The target is a bacterial dehydratase of the MaoC family. Its site is a stretch of β-strands with adjoining loops, where charged side chains lie among threonines and exposed backbone.

Target sequence: MAPDLKPGSRLDELTVPPISRHTLALFAGASGDHNPIHVDLDVAKSAGLDDVFAHGMLSMAYLARLLTNNFPPDKLRSYRVRFAAITPVHGRPSCQAVVNGITDVDGERVATLDLTVTLADGTVTLTGEASVALD

The binder is an antibody Fv, starting from: VH: QVQLVQSGAEVKKPGASVKVSCKAFGYTITSYYTHWVRQAPGQGLEWVGWIYRKNDNTKYAQKFQGRVTMTRDTSISTAYMELSRLRSDDTAVYYCARLIVRRGNLYFDVWGQGTMVTVSS VL: DIQMTQSPSSVSASVGDRVTIACRASQDIDDYLNWYQQRPGKAPQLLIYAASTLQSGVPSRFSGSGSGTDFTLTINSLQPEDFATYYCQQEYVDPWTFGGGTKLEIK

Backbone model:
Amino acid sequence: MAPDLKPGSRLDELTVPPISRHTLALFAGASGDHNPIHVDLDVAKSAGLDDVFAHGMLSMAYLARLLTNNFPPDKLRSYRVRFAAITPVHGRPSCQAVVNGITDVDGERVATLDLTVTLADGTVTLTGEASVALD
Amino acid sequence: QVQLVQSGAEVKKPGASVKVSCKAFGYTITSYYTHWVRQAPGQGLEWVGWIYRKNDNTKYAQKFQGRVTMTRDTSISTAYMELSRLRSDDTAVYYCARLIVRRGNLYFDVWGQGTMVTVSS
Amino acid sequence: DIQMTQSPSSVSASVGDRVTIACRASQDIDDYLNWYQQRPGKAPQLLIYAASTLQSGVPSRFSGSGSGTDFTLTINSLQPEDFATYYCQQEYVDPWTFGGGTKLEIK
Repeated sequence: MAPDLKPGSRLDELTVPPISRHTLALFAGASGDHNPIHVDLDVAKSAGLDDVFAHGMLSMAYLARLLTNNFPPDKLRSYRVRFAAITPVHGRPSCQAVVNGITDVDGERVATLDLTVTLADGTVTLTGEASVALD
Repeated sequence: QVQLVQSGAEVKKPGASVKVSCKAFGYTITSYYTHWVRQAPGQGLEWVGWIYRKNDNTKYAQKFQGRVTMTRDTSISTAYMELSRLRSDDTAVYYCARLIVRRGNLYFDVWGQGTMVTVSS
Repeated sequence: DIQMTQSPSSVSASVGDRVTIACRASQDIDDYLNWYQQRPGKAPQLLIYAASTLQSGVPSRFSGSGSGTDFTLTINSLQPEDFATYYCQQEYVDPWTFGGGTKLEIK
């Protein structure tokens, strides 16, 4: 359900369970991102990490789900993200959106949204921006 | 108006502790990270740490780990930074600052006026 | 940690001059760079974010450019209120680090 939106409105947050190694294996197959750093502990350790870490696209997918939980997909006009930190295995991403503003674009009201994903400890892993038609 | 107002200057001896307050006006402190940044006399800006918006989780710069504690009291919209086992090189102005997200970018849009902490024997 | 190196450390200039301040990151930070102005005795204030986007209320004589590792802040037609110290700051990865500052002084 799309809420009555105004600048400063915060969408209901989407949090997910800790990301298991099993989830990463499934996501590697589904996404086509087969980089072994995400699934092979020997590779992660040889690169100097303590463990595997999640694909950036997995967190982008969770953040997109926040948007589609709140808006019909055909109303999404733009969506982009920037990766700020890795998401460790067993991380618990929290996806967040705040309305930045609402403008008229060719007779259509469009909301711009400031997006973030954070870990339980507060580390920001993604930032982004989306625009959504409201009419 | 959005504003951060900090507690007054402190003079401390080496080995003591100091607790600086930072009261937020015009916004809800559980909506934004609060960061702390310090500046020794004649020196540049040095990040100390942050406290998370949703809970009391914190992150500190490595050089302060074990000596700094950041807390908040959401009922009075106030963040705190406590620095213990003070030494003379902790003499600095301490700032609190609000982190904002805008169009995928992160920056400090509001700063407190600063709190001078002087550590001298 | 990403190290931010500013140059020059100080510059003397006159009202009306054009001044350019450089900032270099120790690794590629894309455009995740902010500029702050700090007047004597005051807290820093944001001038520019995303390397080149002016914060609301900042005069158009300020401009920022660059991406990757090399960034510049330019002040056209310097005014008396612009005599301050300028800091760059990366927001690419935690911990967020500041440059050492560039002090702009009256000639």

Numbering runs sequentially along each chain, and antibody residues are marked heavy or light. The heavy chain covers the target's loop around G122 and the neighbouring strands, reaching R10 and E13, while the light chain meets target R82. All structures and outcomes here are computed rather than measured, so each ranking reflects a predicted interface and not an assay.

## Heavy position 52

Changing Y to H at heavy position 52 gives a variant that ranks lower than the starting design. The tyrosine hydrogen-bonds to target T118 and rests against both T118 and G122. Histidine is shorter and may be unable to do both jobs, though the variant cannot be placed reliably on the target.

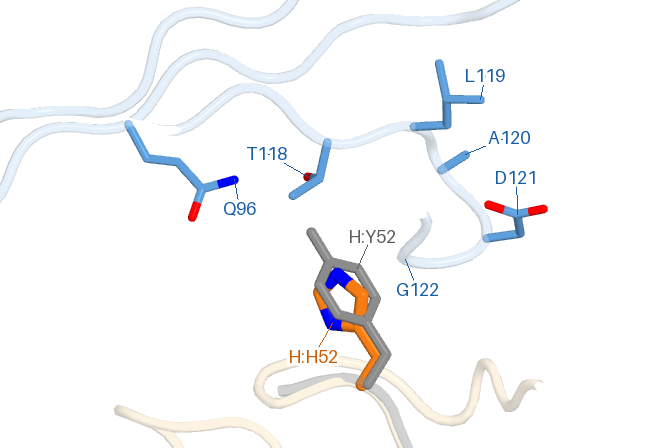
Y to H at heavy 52, overlaid on the earlier pose near target T118 and G122, with the old side chain gray, the new one orange and the target's residues blue. These views use one predicted model apiece and draw its polar contacts as dashes; a bond that most other predictions lack is treated as absent in the text.

## Heavy position 55

With N to I at heavy position 55, the design underperforms in silico. The asparagine only grazes target A120, and the variant's pose is uncertain, so contacts explain little. A branched, nonpolar side chain may suit this loop poorly.

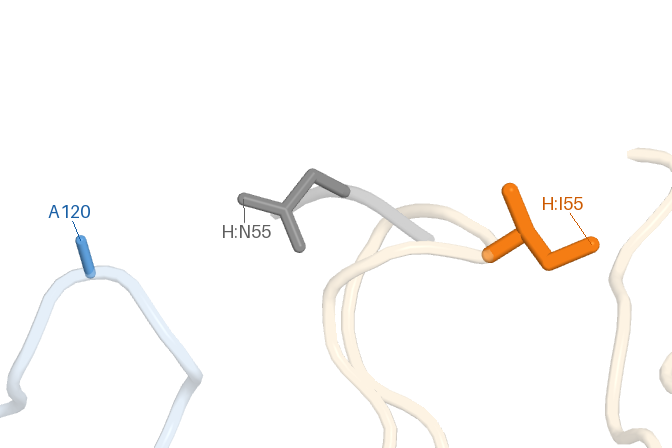
N to I at heavy 55, overlaid on the earlier pose beside target A120.

## Heavy position 31

The substitution of S to D at heavy position 31 ranks higher and becomes the running best. Serine holds target R10 through a backbone hydrogen bond alone. Aspartate keeps that bond, lies against the arginine and adds a salt bridge, a pairing of opposite charges that probably accounts for the gain.

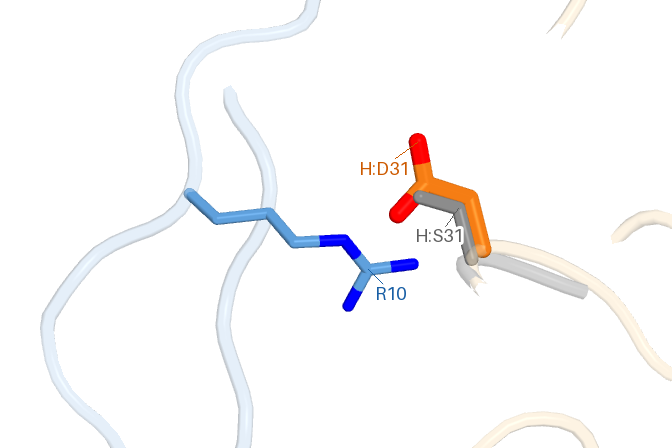
S to D at heavy 31, beside target R10.

## Heavy position 102

A variant with R to T at heavy position 102 ranks far lower. The arginine lies along target N100, hydrogen-bonds to it and forms a salt bridge with target D114. No dependable pose emerges with threonine, which has no charge and probably lacks the reach for these partners.

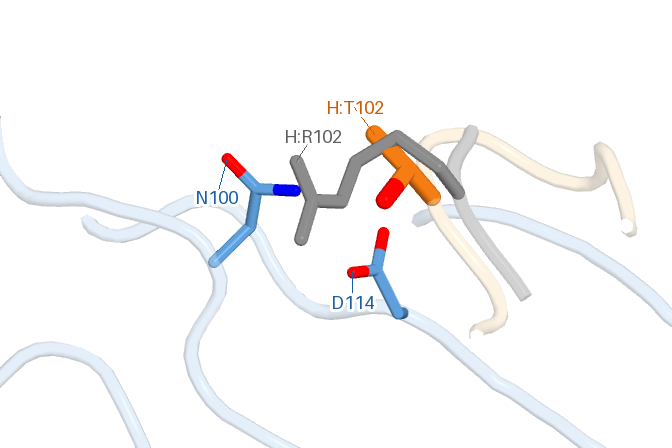
R to T at heavy 102, with target N100 and D114.

## Heavy 33 and light 93

Together, Y to N at heavy position 33 and V to T at light position 93 underperform by a wide margin in silico. The tyrosine covers target G122 and V124 and hydrogen-bonds to the G122 backbone, whereas the valine merely brushes target A84. Losing the ring is the likelier cause, but the pair is tested together and its new contacts are unresolved.

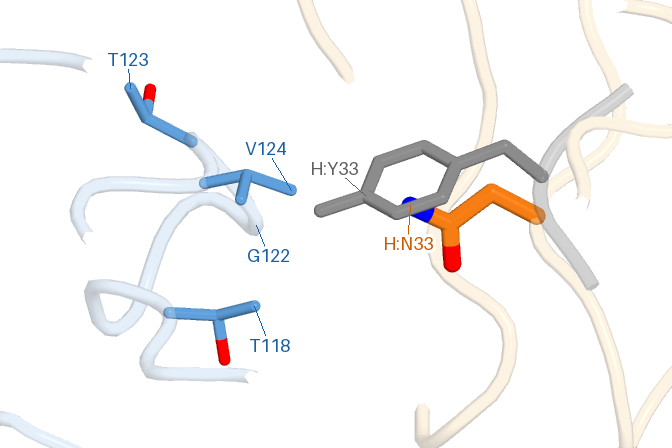
Y to N at heavy 33, near target G122 and V124.

## Light position 32

Changing Y to F at light position 32 leaves the ranking about level, and the running best keeps tyrosine. Either ring rests against target R82, which suggests that the hydroxyl adds little.

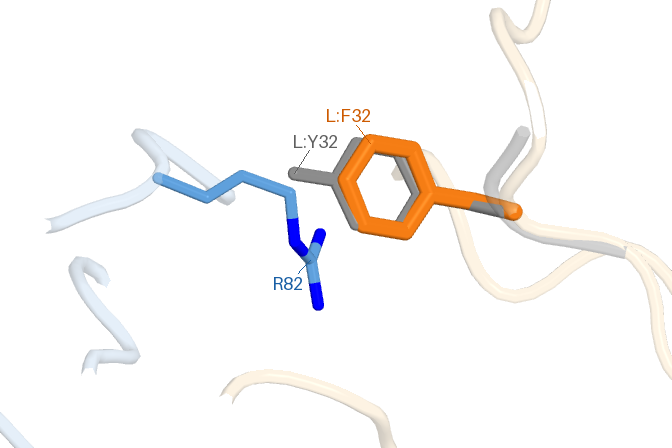
Y to F at light 32, beside target R82.

## Heavy 57 and 103

This variant combines N to R at heavy position 57 with R to Q at heavy position 103, and it ranks far lower. The asparagine hydrogen-bonds to the backbone of target A120 and sits against D121. Heavy R103 forms a salt bridge with target E129 and a backbone hydrogen bond to D114. Glutamine gives up that charge, and arginine at 57 may crowd the target's loop, but the pose is unreliable and either could be responsible.

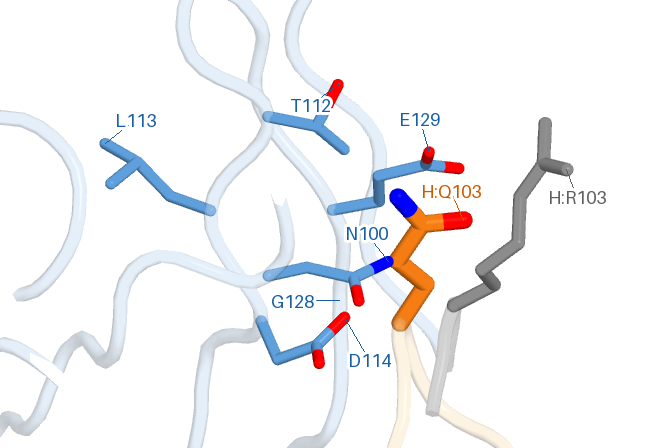
R to Q at heavy 103, overlaid on the earlier pose near target D114 and E129.

## Light position 32 again

With Y to D at light position 32, the design underperforms heavily in silico. An acid might seem a natural partner for target R82, yet the variant has no well-defined pose. Since phenylalanine is tolerated, the position appears to need a broad surface against the arginine more than an opposite charge.

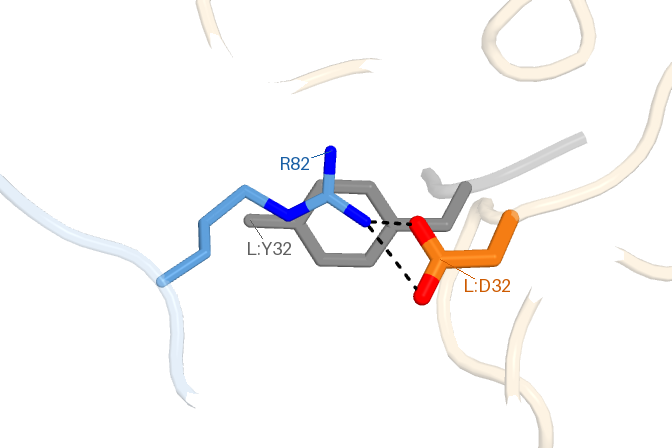
Y to D at light 32, beside target R82.

## Light position 92

The substitution of Y to I at light position 92 ranks about the same and is not carried forward. Both side chains only skim target R82 and A84, so the ring seems dispensable. Elsewhere, heavy Y52 loses its packing against target T118 without evident cost.

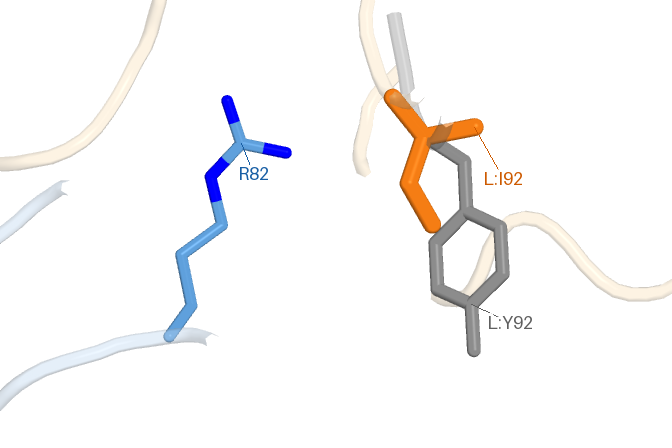
Y to I at light 92, near target R82.

## Heavy position 101

Changing V to E at heavy position 101 sends the design far lower in rank. Valine sits on target T116 and T127, whose methyl groups suit a small nonpolar neighbour. Glutamate would plausibly bury a charge there, close to target D114, although its placement cannot be trusted.

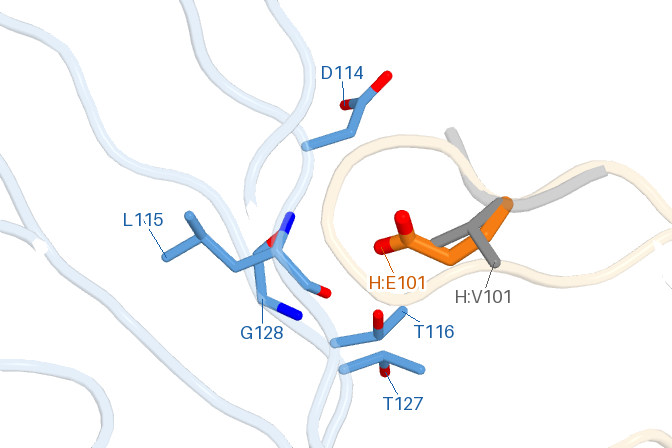
V to E at heavy 101, overlaid on the earlier pose near target D114, T116 and T127.

## Light position 91

A variant with E to D at light position 91 far outperforms the running best in silico and replaces it. Both acids make a salt bridge and a backbone hydrogen bond with target R82, so the local contacts do not explain the difference. New hydrogen bonds appear elsewhere, from heavy K54 to target S94 and from heavy N55 to the backbone of target A120. The shorter acid may let the whole Fv settle more favourably.

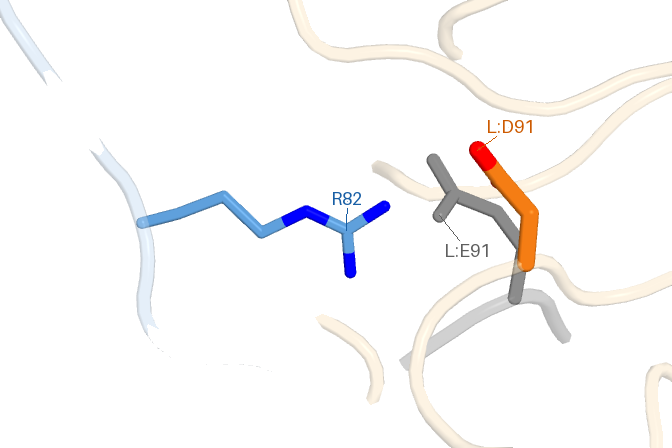
E to D at light 91, beside target R82.

## Heavy 52 and 101

Pairing Y to S at heavy position 52 with V to L at heavy position 101 ranks far lower. Serine loses the tyrosine's hold on target T118 and scarcely reaches G122. Leucine touches target D114 and T116 as well as T127, the valine's partner in the running best. Meanwhile heavy R53 loses its salt bridge to target E13, and heavy K54 its packing on E13 and bond to S94. The missing ring, the bulkier leucine or both may displace that heavy-chain loop.

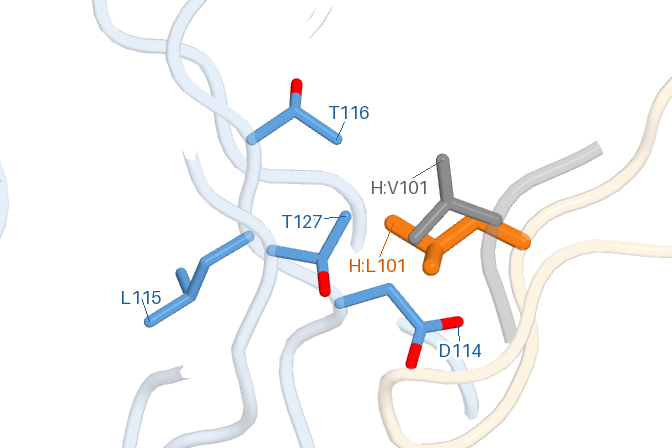
V to L at heavy 101, with target D114, T116 and T127.

## Heavy 105 and light 93

With N to S at heavy position 105 and V to T at light position 93, the design ranks higher, and both substitutions are kept. The asparagine has no stable target contact, while serine just reaches target R82. Threonine, like valine, grazes target A84. Such faint contacts neither explain the gain nor show which substitution supplies it.

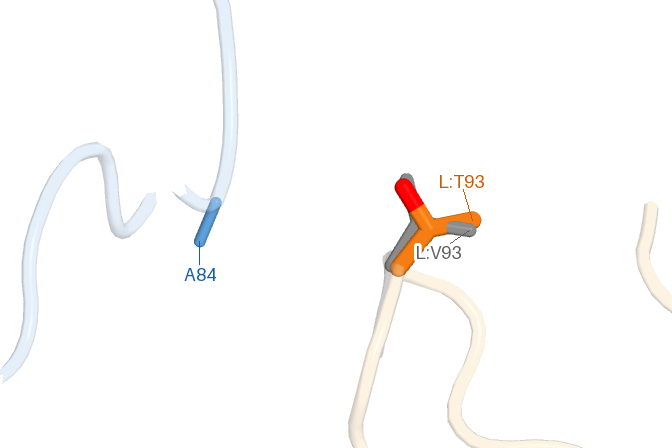
V to T at light 93, near target A84.

## Heavy 50 and 52

The combination of W to L at heavy position 50 and Y to F at heavy position 52 underperforms sharply in silico. Leucine gives up the tryptophan's contact with target G122. Phenylalanine rests on target A120 and G122 but cannot make the tyrosine's hydrogen bond to T118.

Nearby, heavy Y33 trades its bond to the G122 backbone for one to T118 and leaves target V124, while heavy K54 stops packing against target E13. New contacts from heavy K59 to target T123 and heavy L106 to V124 apparently do not make up for the disturbed aromatic cluster.

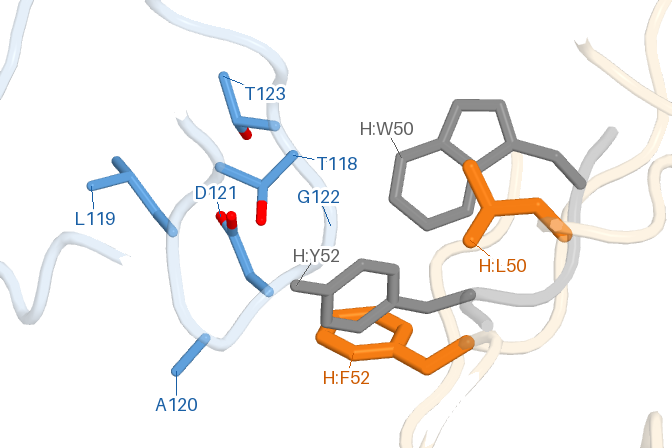
W to L at heavy 50 and Y to F at heavy 52, near target T118, A120 and G122.

## Heavy 102 and light 32

Changing R to K at heavy position 102 along with Y to M at light position 32 ranks lower, so the running best stands. Lysine only brushes target N100 and D114, losing the arginine's hydrogen bond and salt bridge. Methionine still lies against target R82, but the backbone bond from light Y92 to R82 disappears. Positive charge alone may be insufficient at heavy 102, although the methionine could share the blame.

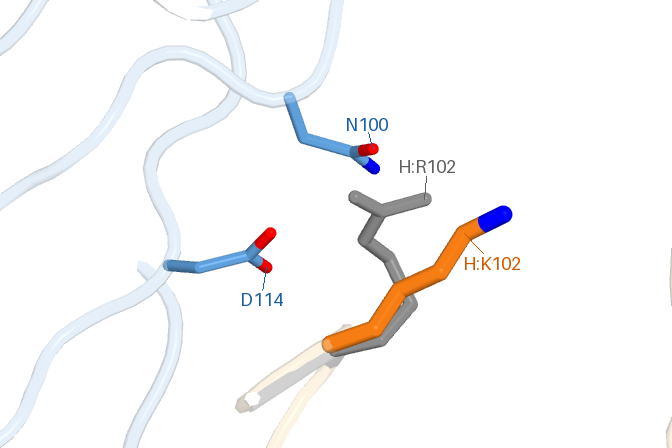
R to K at heavy 102, with target N100 and D114.

## The resulting design

The best design overall ranks far higher than the start and has a confidently predicted interface. It carries S to D at heavy 31, N to S at heavy 105, E to D at light 91 and V to T at light 93.

Its sequence is: VH: QVQLVQSGAEVKKPGASVKVSCKAFGYTITDYYTHWVRQAPGQGLEWVGWIYRKNDNTKYAQKFQGRVTMTRDTSISTAYMELSRLRSDDTAVYYCARLIVRRGSLYFDVWGQGTMVTVSS VL: DIQMTQSPSSVSASVGDRVTIACRASQDIDDYLNWYQQRPGKAPQLLIYAASTLQSGVPSRFSGSGSGTDFTLTINSLQPEDFATYYCQQDYTDPWTFGGGTKLEIK

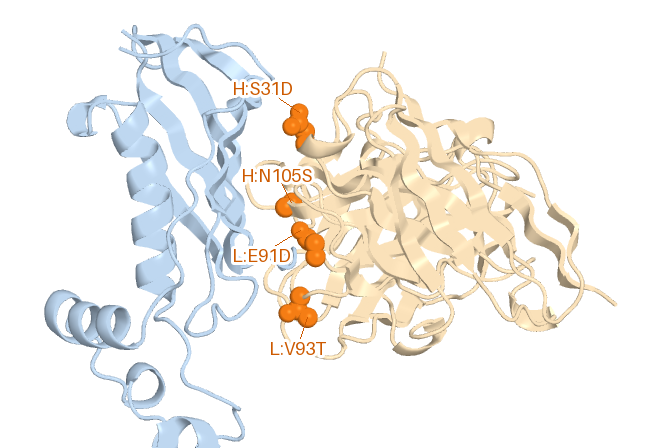
The whole final complex, with the target pale blue, the binder pale orange and side chains that differ from the start as orange spheres.

The predictions favour a binder that surrounds the target's G122 loop with aromatic rings at heavy 33, 50 and 52, with tyrosines bonding to the loop backbone and to target T118. Beside them, a compact nonpolar side chain at heavy 101 suits the target's threonines.

Around this core, they favour matched charges of suitable length: aspartate at heavy 31 for target R10, basic residues at heavy 53 and 54 for E13, and arginines at heavy 102 and 103 for D114 and E129. Target R82 is best served by aspartate rather than glutamate at light 91, with an aromatic ring at light 32. Light 92 accepts either tyrosine or isoleucine, and serine at heavy 105 with threonine at light 93 is favoured as a pair.

The same predictions argue against shrinking the aromatic cluster, shortening the arginines at heavy 102 and 103, placing isoleucine at heavy 55, or putting an acid where packing is needed, as at heavy 101 and light 32.